Editing an antibody against a phage-related protein

The starting design is an antibody Fv that sits across loops and strands of its target, a phage-related protein from Pseudomonadota. Every structure here is computed rather than measured, and each effect comes from comparing predicted interfaces.

The target: MKKISAHFFKTDSGNQPVKEWLLMLGDPDKKIIGQDIKSIEFGWPRDYQPPTLVKNLHGKVNEVRSNISDGRIARVLFAVIDQKMVLLHGFVKKSQKTPKADLDLAKSRLRDYERG

The starting design: VH: DVQLQESGPSLVKPSQTLSLTCSVTGDSISRDFWSWIRKFPGNRLEYMGFVNFDGYTYYNPSLKSRISITRDTSKNQYYLDLNSVTTEDTATYYCANGEMDYWGQGTLVTVSA VL: DIVLTQSPATLSVTPGNSVSLSCRASQSVRNHLHWYQQKSHESPRLLIKYATTLESGIPSRFSGSGSGTDFTLSINSVETEDFGMYFCQQNRIKLFTFGGGTKLEIK

Structure prediction before any mutation:
Amino acid sequence: MKKISAHFFKTDSGNQPVKEWLLMLGDPDKKIIGQDIKSIEFGWPRDYQPPTLVKNLHGKVNEVRSNISDGRIARVLFAVIDQKMVLLHGFVKKSQKTPKADLDLAKSRLRDYERG
Amino acid sequence: DVQLQESGPSLVKPSQTLSLTCSVTGDSISRDFWSWIRKFPGNRLEYMGFVNFDGYTYYNPSLKSRISITRDTSKNQYYLDLNSVTTEDTATYYCANGEMDYWGQGTLVTVSA
Amino acid sequence: DIVLTQSPATLSVTPGNSVSLSCRASQSVRNHLHWYQQKSHESPRLLIKYATTLESGIPSRFSGSGSGTDFTLSINSVETEDFGMYFCQQNRIKLFTFGGGTKLEIK
Repeated sequence: MKKISAHFFKTDSGNQPVKEWLLMLGDPDKKIIGQDIKSIEFGWPRDYQPPTLVKNLHGKVNEVRSNISDGRIARVLFAVIDQKMVLLHGFVKKSQKTPKADLDLAKSRLRDYERG
Repeated sequence: DVQLQESGPSLVKPSQTLSLTCSVTGDSISRDFWSWIRKFPGNRLEYMGFVNFDGYTYYNPSLKSRISITRDTSKNQYYLDLNSVTTEDTATYYCANGEMDYWGQGTLVTVSA
Repeated sequence: DIVLTQSPATLSVTPGNSVSLSCRASQSVRNHLHWYQQKSHESPRLLIKYATTLESGIPSRFSGSGSGTDFTLSINSVETEDFGMYFCQQNRIKLFTFGGGTKLEIK
């Protein structure tokens, strides 16, 4: 029984950036990220596994941290709005710190989502 | 880089409260959960608990009646209080971030009359 | 609780030889199994994260393998600075737990 449901953010032009980004990843990496998102859907707000899976970055913007192939960390920035896990932005970095540009993009998309 | 540093007394008498501070630099304690771990004589490591980014705490059930983990986000510090200590609480105490890739240097606390 | 059983408890090796250390979990921790080295009077040092990923700054002679319940830390061509304690740790499921450790010592 899901606590929240994942939804891809959609731009005004109809693009779904996180979906498009996921399609560019190899199948093993997509599966890992999908399993991690599913853990959050079923365990939100405190019972997702592992507890390290989510960090809060700013306000309502959170980050899923998935350990994918070749020692990389996939990051999916999301917000929970009206029991929807809105997937705002996805990227891959080896560093632990989320770059400001990626955070700012997610914040902008969240504002757009809440406006529309 | 994240840095953690434990501080507090090295000697505590039985029945007293052991109180430690972890000072964090290089990251905000509001973004992760933050852990206390201890190592007993004989090389046994025990996870004690954490305080989450939203203030939620989790405690090892074996310690639940005696442990408190709190934080002060304005000082970027979090704290361990362990009540009613005995000599069996003698250990090296560590603070660590959520993924435990950054650890403090550890502080030996001896519980002795 | 997830019990992590490390074997052997002590491993004697001549420098230059290769060794493998075992960690077995009582239930699946997927890839959330990490390996630490600890020398006397030091903090634990992360070697391998997420079962197989070498931590930055750790020599490439260290490697990790396994998933689910059975995990191995391998050290290819052991050097004298490698002697000490090795712990596995899982952080998938609360309570987080450590293995009992393997002492790596000179033969």

Numbering runs sequentially along each chain. Heavy Phe33, light Lys94 and light Phe96 gather around target Pro51, and light His32 rests on target Pro50. Heavy Phe53, heavy Tyr56 and light Tyr50 lie against target Asn56, Arg46 and Asn67, respectively. Salt bridges join heavy Asp32 to target Lys55, heavy Glu99 to target Arg65, and light Arg30 to target Asp36.

True or false: light Ile93Val binds less tightly than the starting design. False; predicted binding is roughly equal. Either side chain at this CDR-L3 position only grazes target Gln49. Heavy Arg31 gains a hydrogen bond to the backbone of target Leu57, but the starting design remains the current lead.

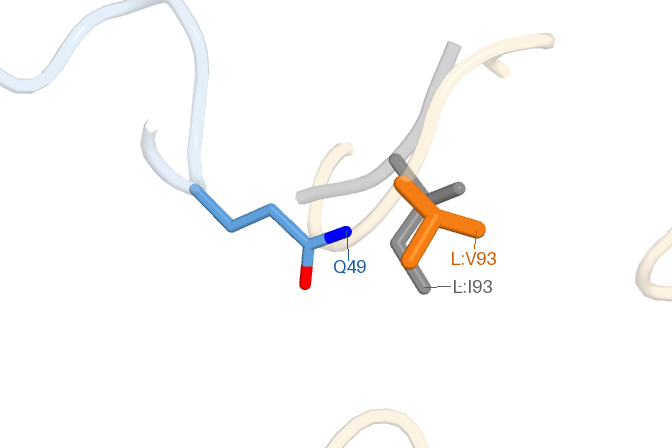
Light Ile93Val beside target Gln49, with the old side chain gray, the new one orange and the target blue. Only one of the repeated predictions is pictured each time, with dashes for its possible hydrogen bonds; the text follows the consensus of the predictions, so the two can differ.

Would light Arg92Leu hurt the binder's grip? No, it is predicted to improve it, and this variant becomes the current lead. The CDR-L3 arginine only skims target Gln49, Pro50 and Pro51, whereas leucine settles against Gln49 and Pro50. A compact, nonpolar side chain probably suits this proline-rich loop better than a long, charged one.

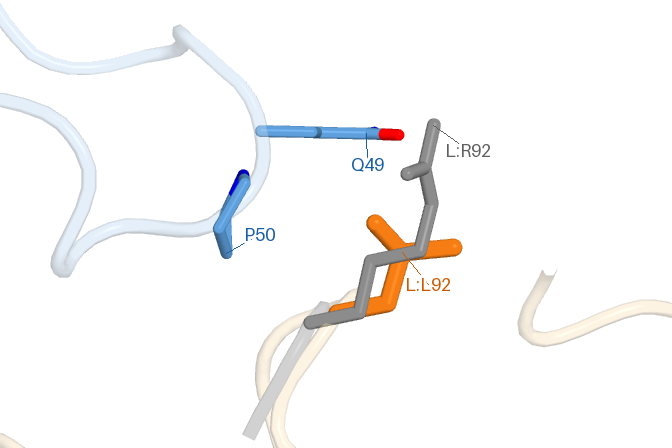
Light Arg92Leu with target Gln49 and Pro50.

What is the expected outcome of light Arg30Ile + light Leu92Trp? Probably unchanged binding, so neither edit is kept. In CDR-L1, Arg30 now only brushes the target, and isoleucine makes no lasting contact. Tryptophan covers target Gln49 and Pro50 as leucine does, adding a backbone hydrogen bond to Gln49 without a net benefit for the pair.

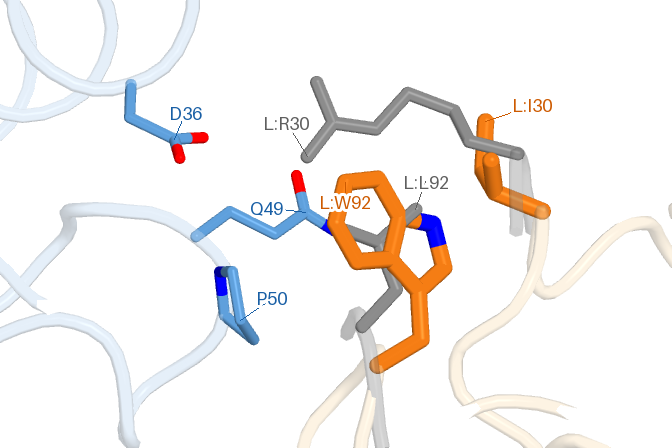
Light Arg30Ile + light Leu92Trp with target Asp36, Gln49 and Pro50.

Does heavy Phe53Leu + light Phe96Leu make this a weaker binder? Yes, far weaker in the prediction. In CDR-H2, leucine keeps target Val54 but lets go of Asn56; in CDR-L3, it hardly reaches target Pro51. Light Leu92 also loses its packing. The larger rings may help seat the antibody, though the loss cannot be assigned to either alone. Both phenylalanines stay.

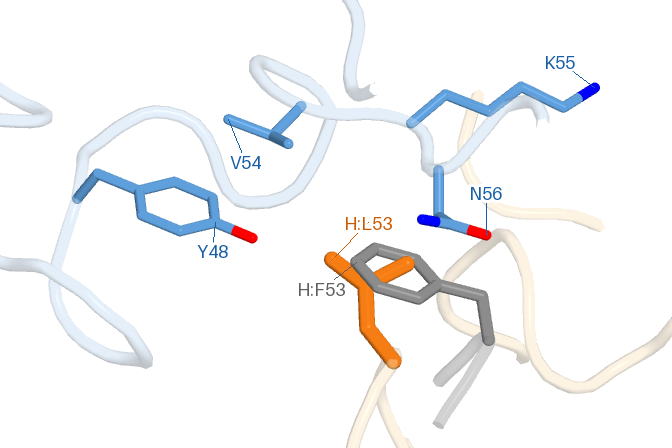
Heavy Phe53Leu with target Tyr48, Val54, Lys55 and Asn56.

True or false: light Ile93Val, now next to Leu92, binds less tightly than the current lead. False; modelled binding is again about equal. Valine does rest against target Gln49 this time, but that brings no clear advantage, and isoleucine stays.

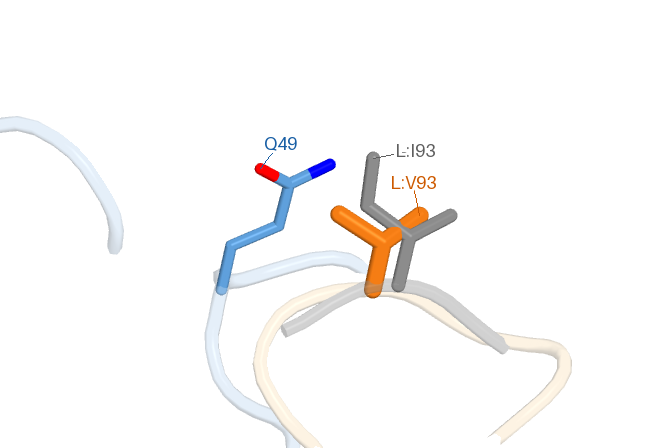
Light Ile93Val with target Gln49.

Would heavy Asp54Glu + heavy Glu99Tyr loosen the grip? Yes, it is expected to weaken binding, and the pair is dropped. Glutamate at CDR-H2 position 54 preserves the salt bridge that aspartate makes with target Arg46. In CDR-H3, tyrosine packs and hydrogen-bonds with target Thr52 and Arg65, but cannot form Glu99's salt bridge to Arg65. That missing charge is a plausible cause, though the edits are not tested separately.

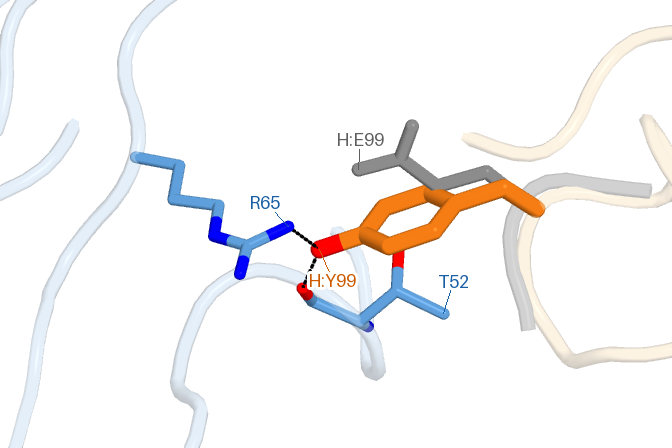
Heavy Glu99Tyr with target Thr52 and Arg65.

What should we expect from heavy Tyr56Ile? Probably greatly diminished binding, so tyrosine stays. Its ring, in CDR-H2, lies against target Arg46, and a flat aromatic face generally suits arginine in a way branched isoleucine cannot match. That explanation is an inference, since the variant cannot be placed reliably on the target.

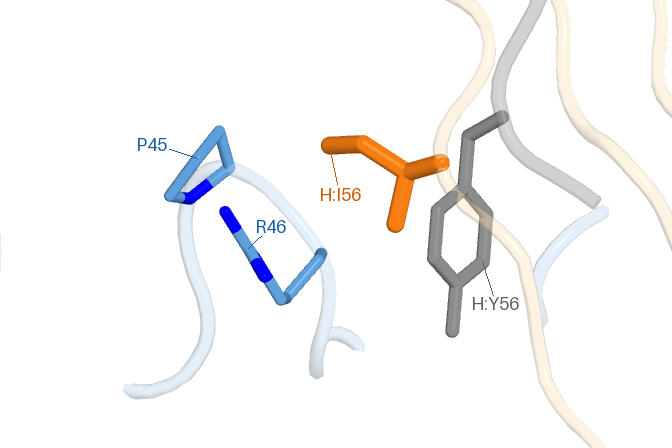
Heavy Tyr56Ile with target Pro45 and Arg46.

Does light Thr53Ile weaken the binder? No, computed binding is essentially unchanged, and the edit is left out. Both side chains at this CDR-L2 position sit against target Gly71, suggesting that threonine's hydroxyl matters little there.

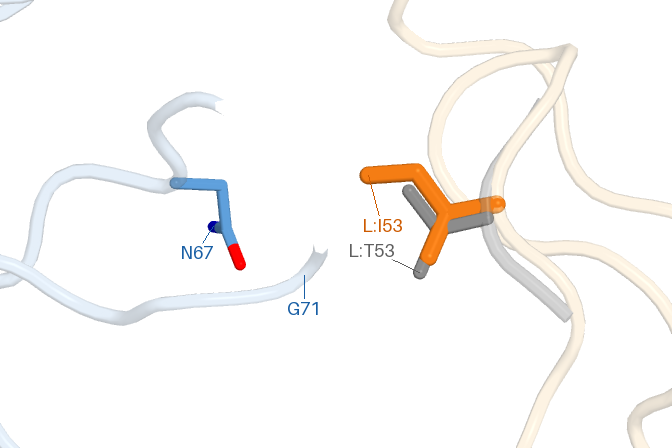
Light Thr53Ile with target Asn67 and Gly71.

True or false: heavy Asp32Glu binds less tightly than the current lead. False; the prediction is roughly level. The longer CDR-H1 side chain still leans on target Lys55 but loses the salt bridge. Heavy Arg31 gains a hydrogen bond to the backbone of target Leu57, which may compensate. Aspartate stays.

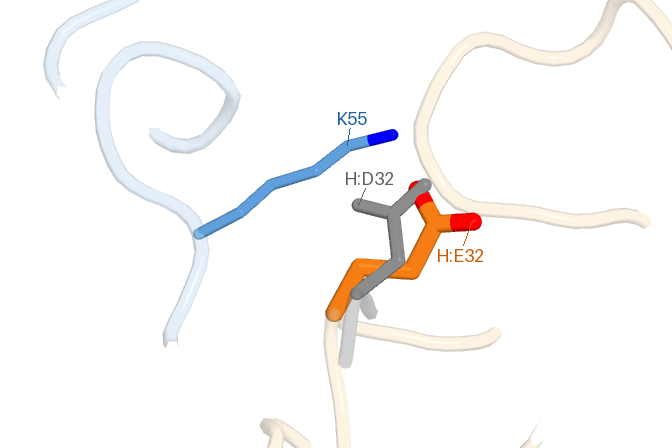
Heavy Asp32Glu with target Lys55.

Would heavy Asp54Trp + light Leu92Ser hurt the grip? Yes, predicted binding falls sharply, and neither edit is kept. The variant removes the acid paired with target Arg46 and the leucine covering target Gln49 and Pro50. Either could matter, but no trustworthy bound arrangement emerges to show what the replacements do.

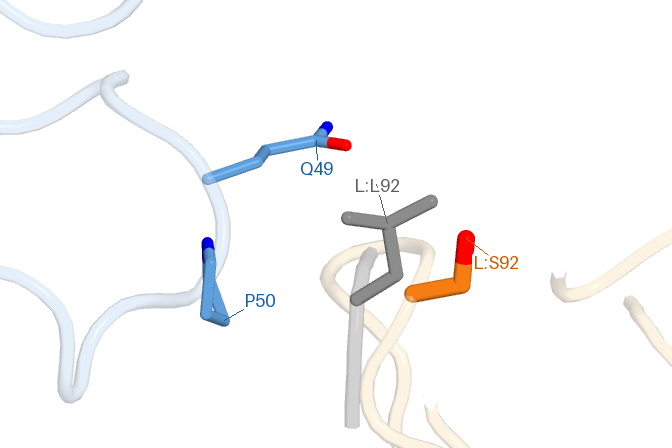
Light Leu92Ser with target Gln49 and Pro50.

What is the expected outcome of heavy Ser30Thr + light His32Tyr? Probably improved binding, and both edits enter the current lead. In CDR-H1, threonine just reaches target Asn56, where serine has no stable contact. In CDR-L1, tyrosine takes over histidine's place on target Pro50, perhaps offering the proline a broader face. Heavy Arg31 also gains contact with target Asn56 and the Leu57 backbone, while light Leu92 slips off target Gln49. Neither edit can claim the gain alone.

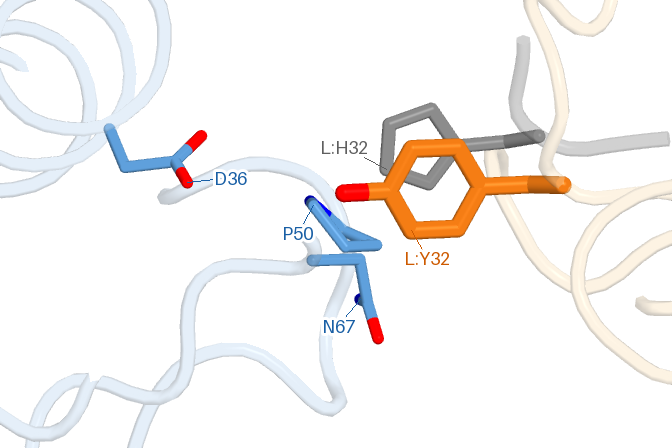
Light His32Tyr with target Asp36, Pro50 and Asn67.

Does heavy Asp54Ser make this a weaker binder? Yes, weaker as modelled, so aspartate stays. Serine loses the salt bridge to target Arg46 and finds no steady substitute, while neighboring heavy Phe53 comes away from target Lys55. This single edit suggests that the negative charge matters here.

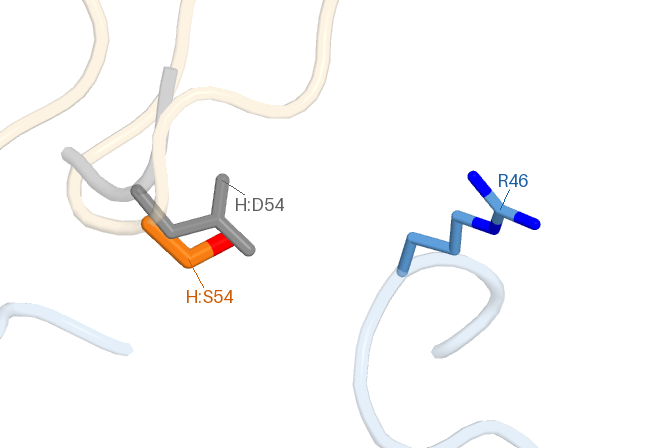
Heavy Asp54Ser with target Arg46.

True or false: heavy Glu99Tyr + light Tyr50Ser binds less tightly than the current lead. True, according to the prediction, and both are dropped. Tyrosine again touches target Thr52 and Arg65 without the salt bridge. Serine in CDR-L2 keeps a hydrogen bond to target Asn67 but loses the ring's packing, and heavy Asp32 loses its salt bridge to target Lys55. Any of these could contribute.

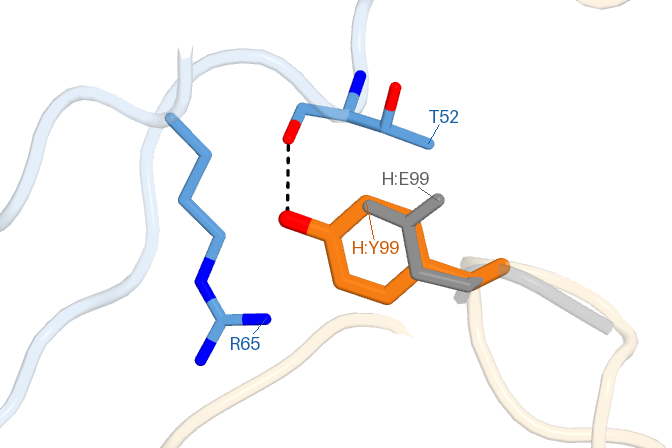
Heavy Glu99Tyr with target Thr52 and Arg65.

Would heavy Phe33Leu hurt the binder's grip? No, it is predicted to improve it greatly, giving a new current lead. Leucine in CDR-H1 sits on target Pro51 and Thr52 just as phenylalanine does, and light Leu92 regains target Gln49. A smaller side chain may let the target loop nestle more comfortably, but the contacts alone do not explain so large a gain.

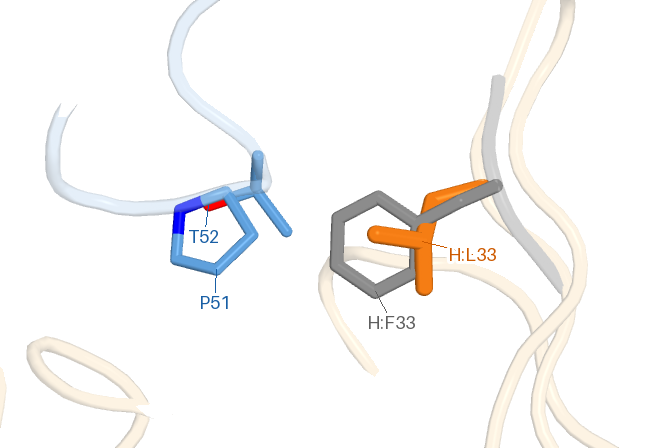
Heavy Phe33Leu with target Pro51 and Thr52.

What is expected of heavy Arg31Ser + light Tyr32His? Probably unchanged binding, so the current lead stands. Serine in CDR-H1 keeps the backbone-to-backbone hydrogen bond with target Asn56, while giving up arginine's packing there and its bond to target Leu57. Histidine still covers target Pro50. The retained contacts may be the ones that count, unless the edits offset each other.

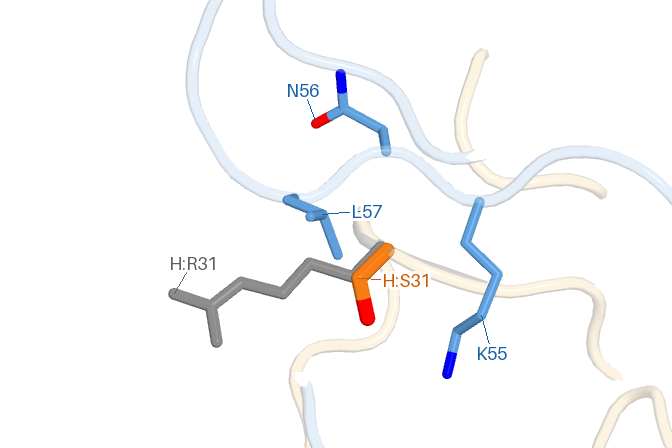
Heavy Arg31Ser with target Lys55, Asn56 and Leu57.

The best design overall carries heavy Ser30Thr + heavy Phe33Leu + light His32Tyr + light Arg92Leu. It is predicted to bind far better than the start, with a confidently modelled interface.

Its sequence: VH: DVQLQESGPSLVKPSQTLSLTCSVTGDSITRDLWSWIRKFPGNRLEYMGFVNFDGYTYYNPSLKSRISITRDTSKNQYYLDLNSVTTEDTATYYCANGEMDYWGQGTLVTVSA VL: DIVLTQSPATLSVTPGNSVSLSCRASQSVRNYLHWYQQKSHESPRLLIKYATTLESGIPSRFSGSGSGTDFTLSINSVETEDFGMYFCQQNLIKLFTFGGGTKLEIK

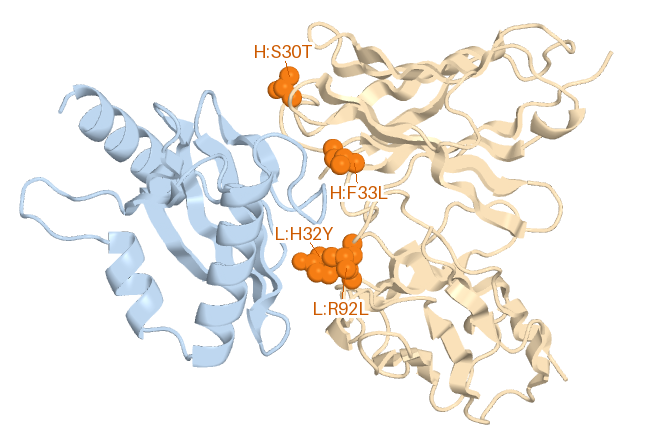
The final complex, with the target pale blue, the binder pale orange and the side chains that differ from the start as orange spheres.

For this target, the predictions favor snug, largely nonpolar packing around its loop from Gln49 to Thr52: leucines at heavy 33 and light 92, with rings at heavy 50, light 32 and light 96. Target Arg46 is best served by an acid at heavy 54 and tyrosine at heavy 56. Along the target strand from Val54 to Leu57, heavy Phe53, Asp32 and Arg31 supply packing, charge pairing and hydrogen bonds.

The predictions discourage removing that acid at heavy 54 or the ring at heavy 56. With less certainty, because the edits come in pairs, they also discourage shrinking the rings at heavy 53, light 50 and light 96, or replacing heavy Glu99 with tyrosine, although that glutamate is not among the final design's main contacts.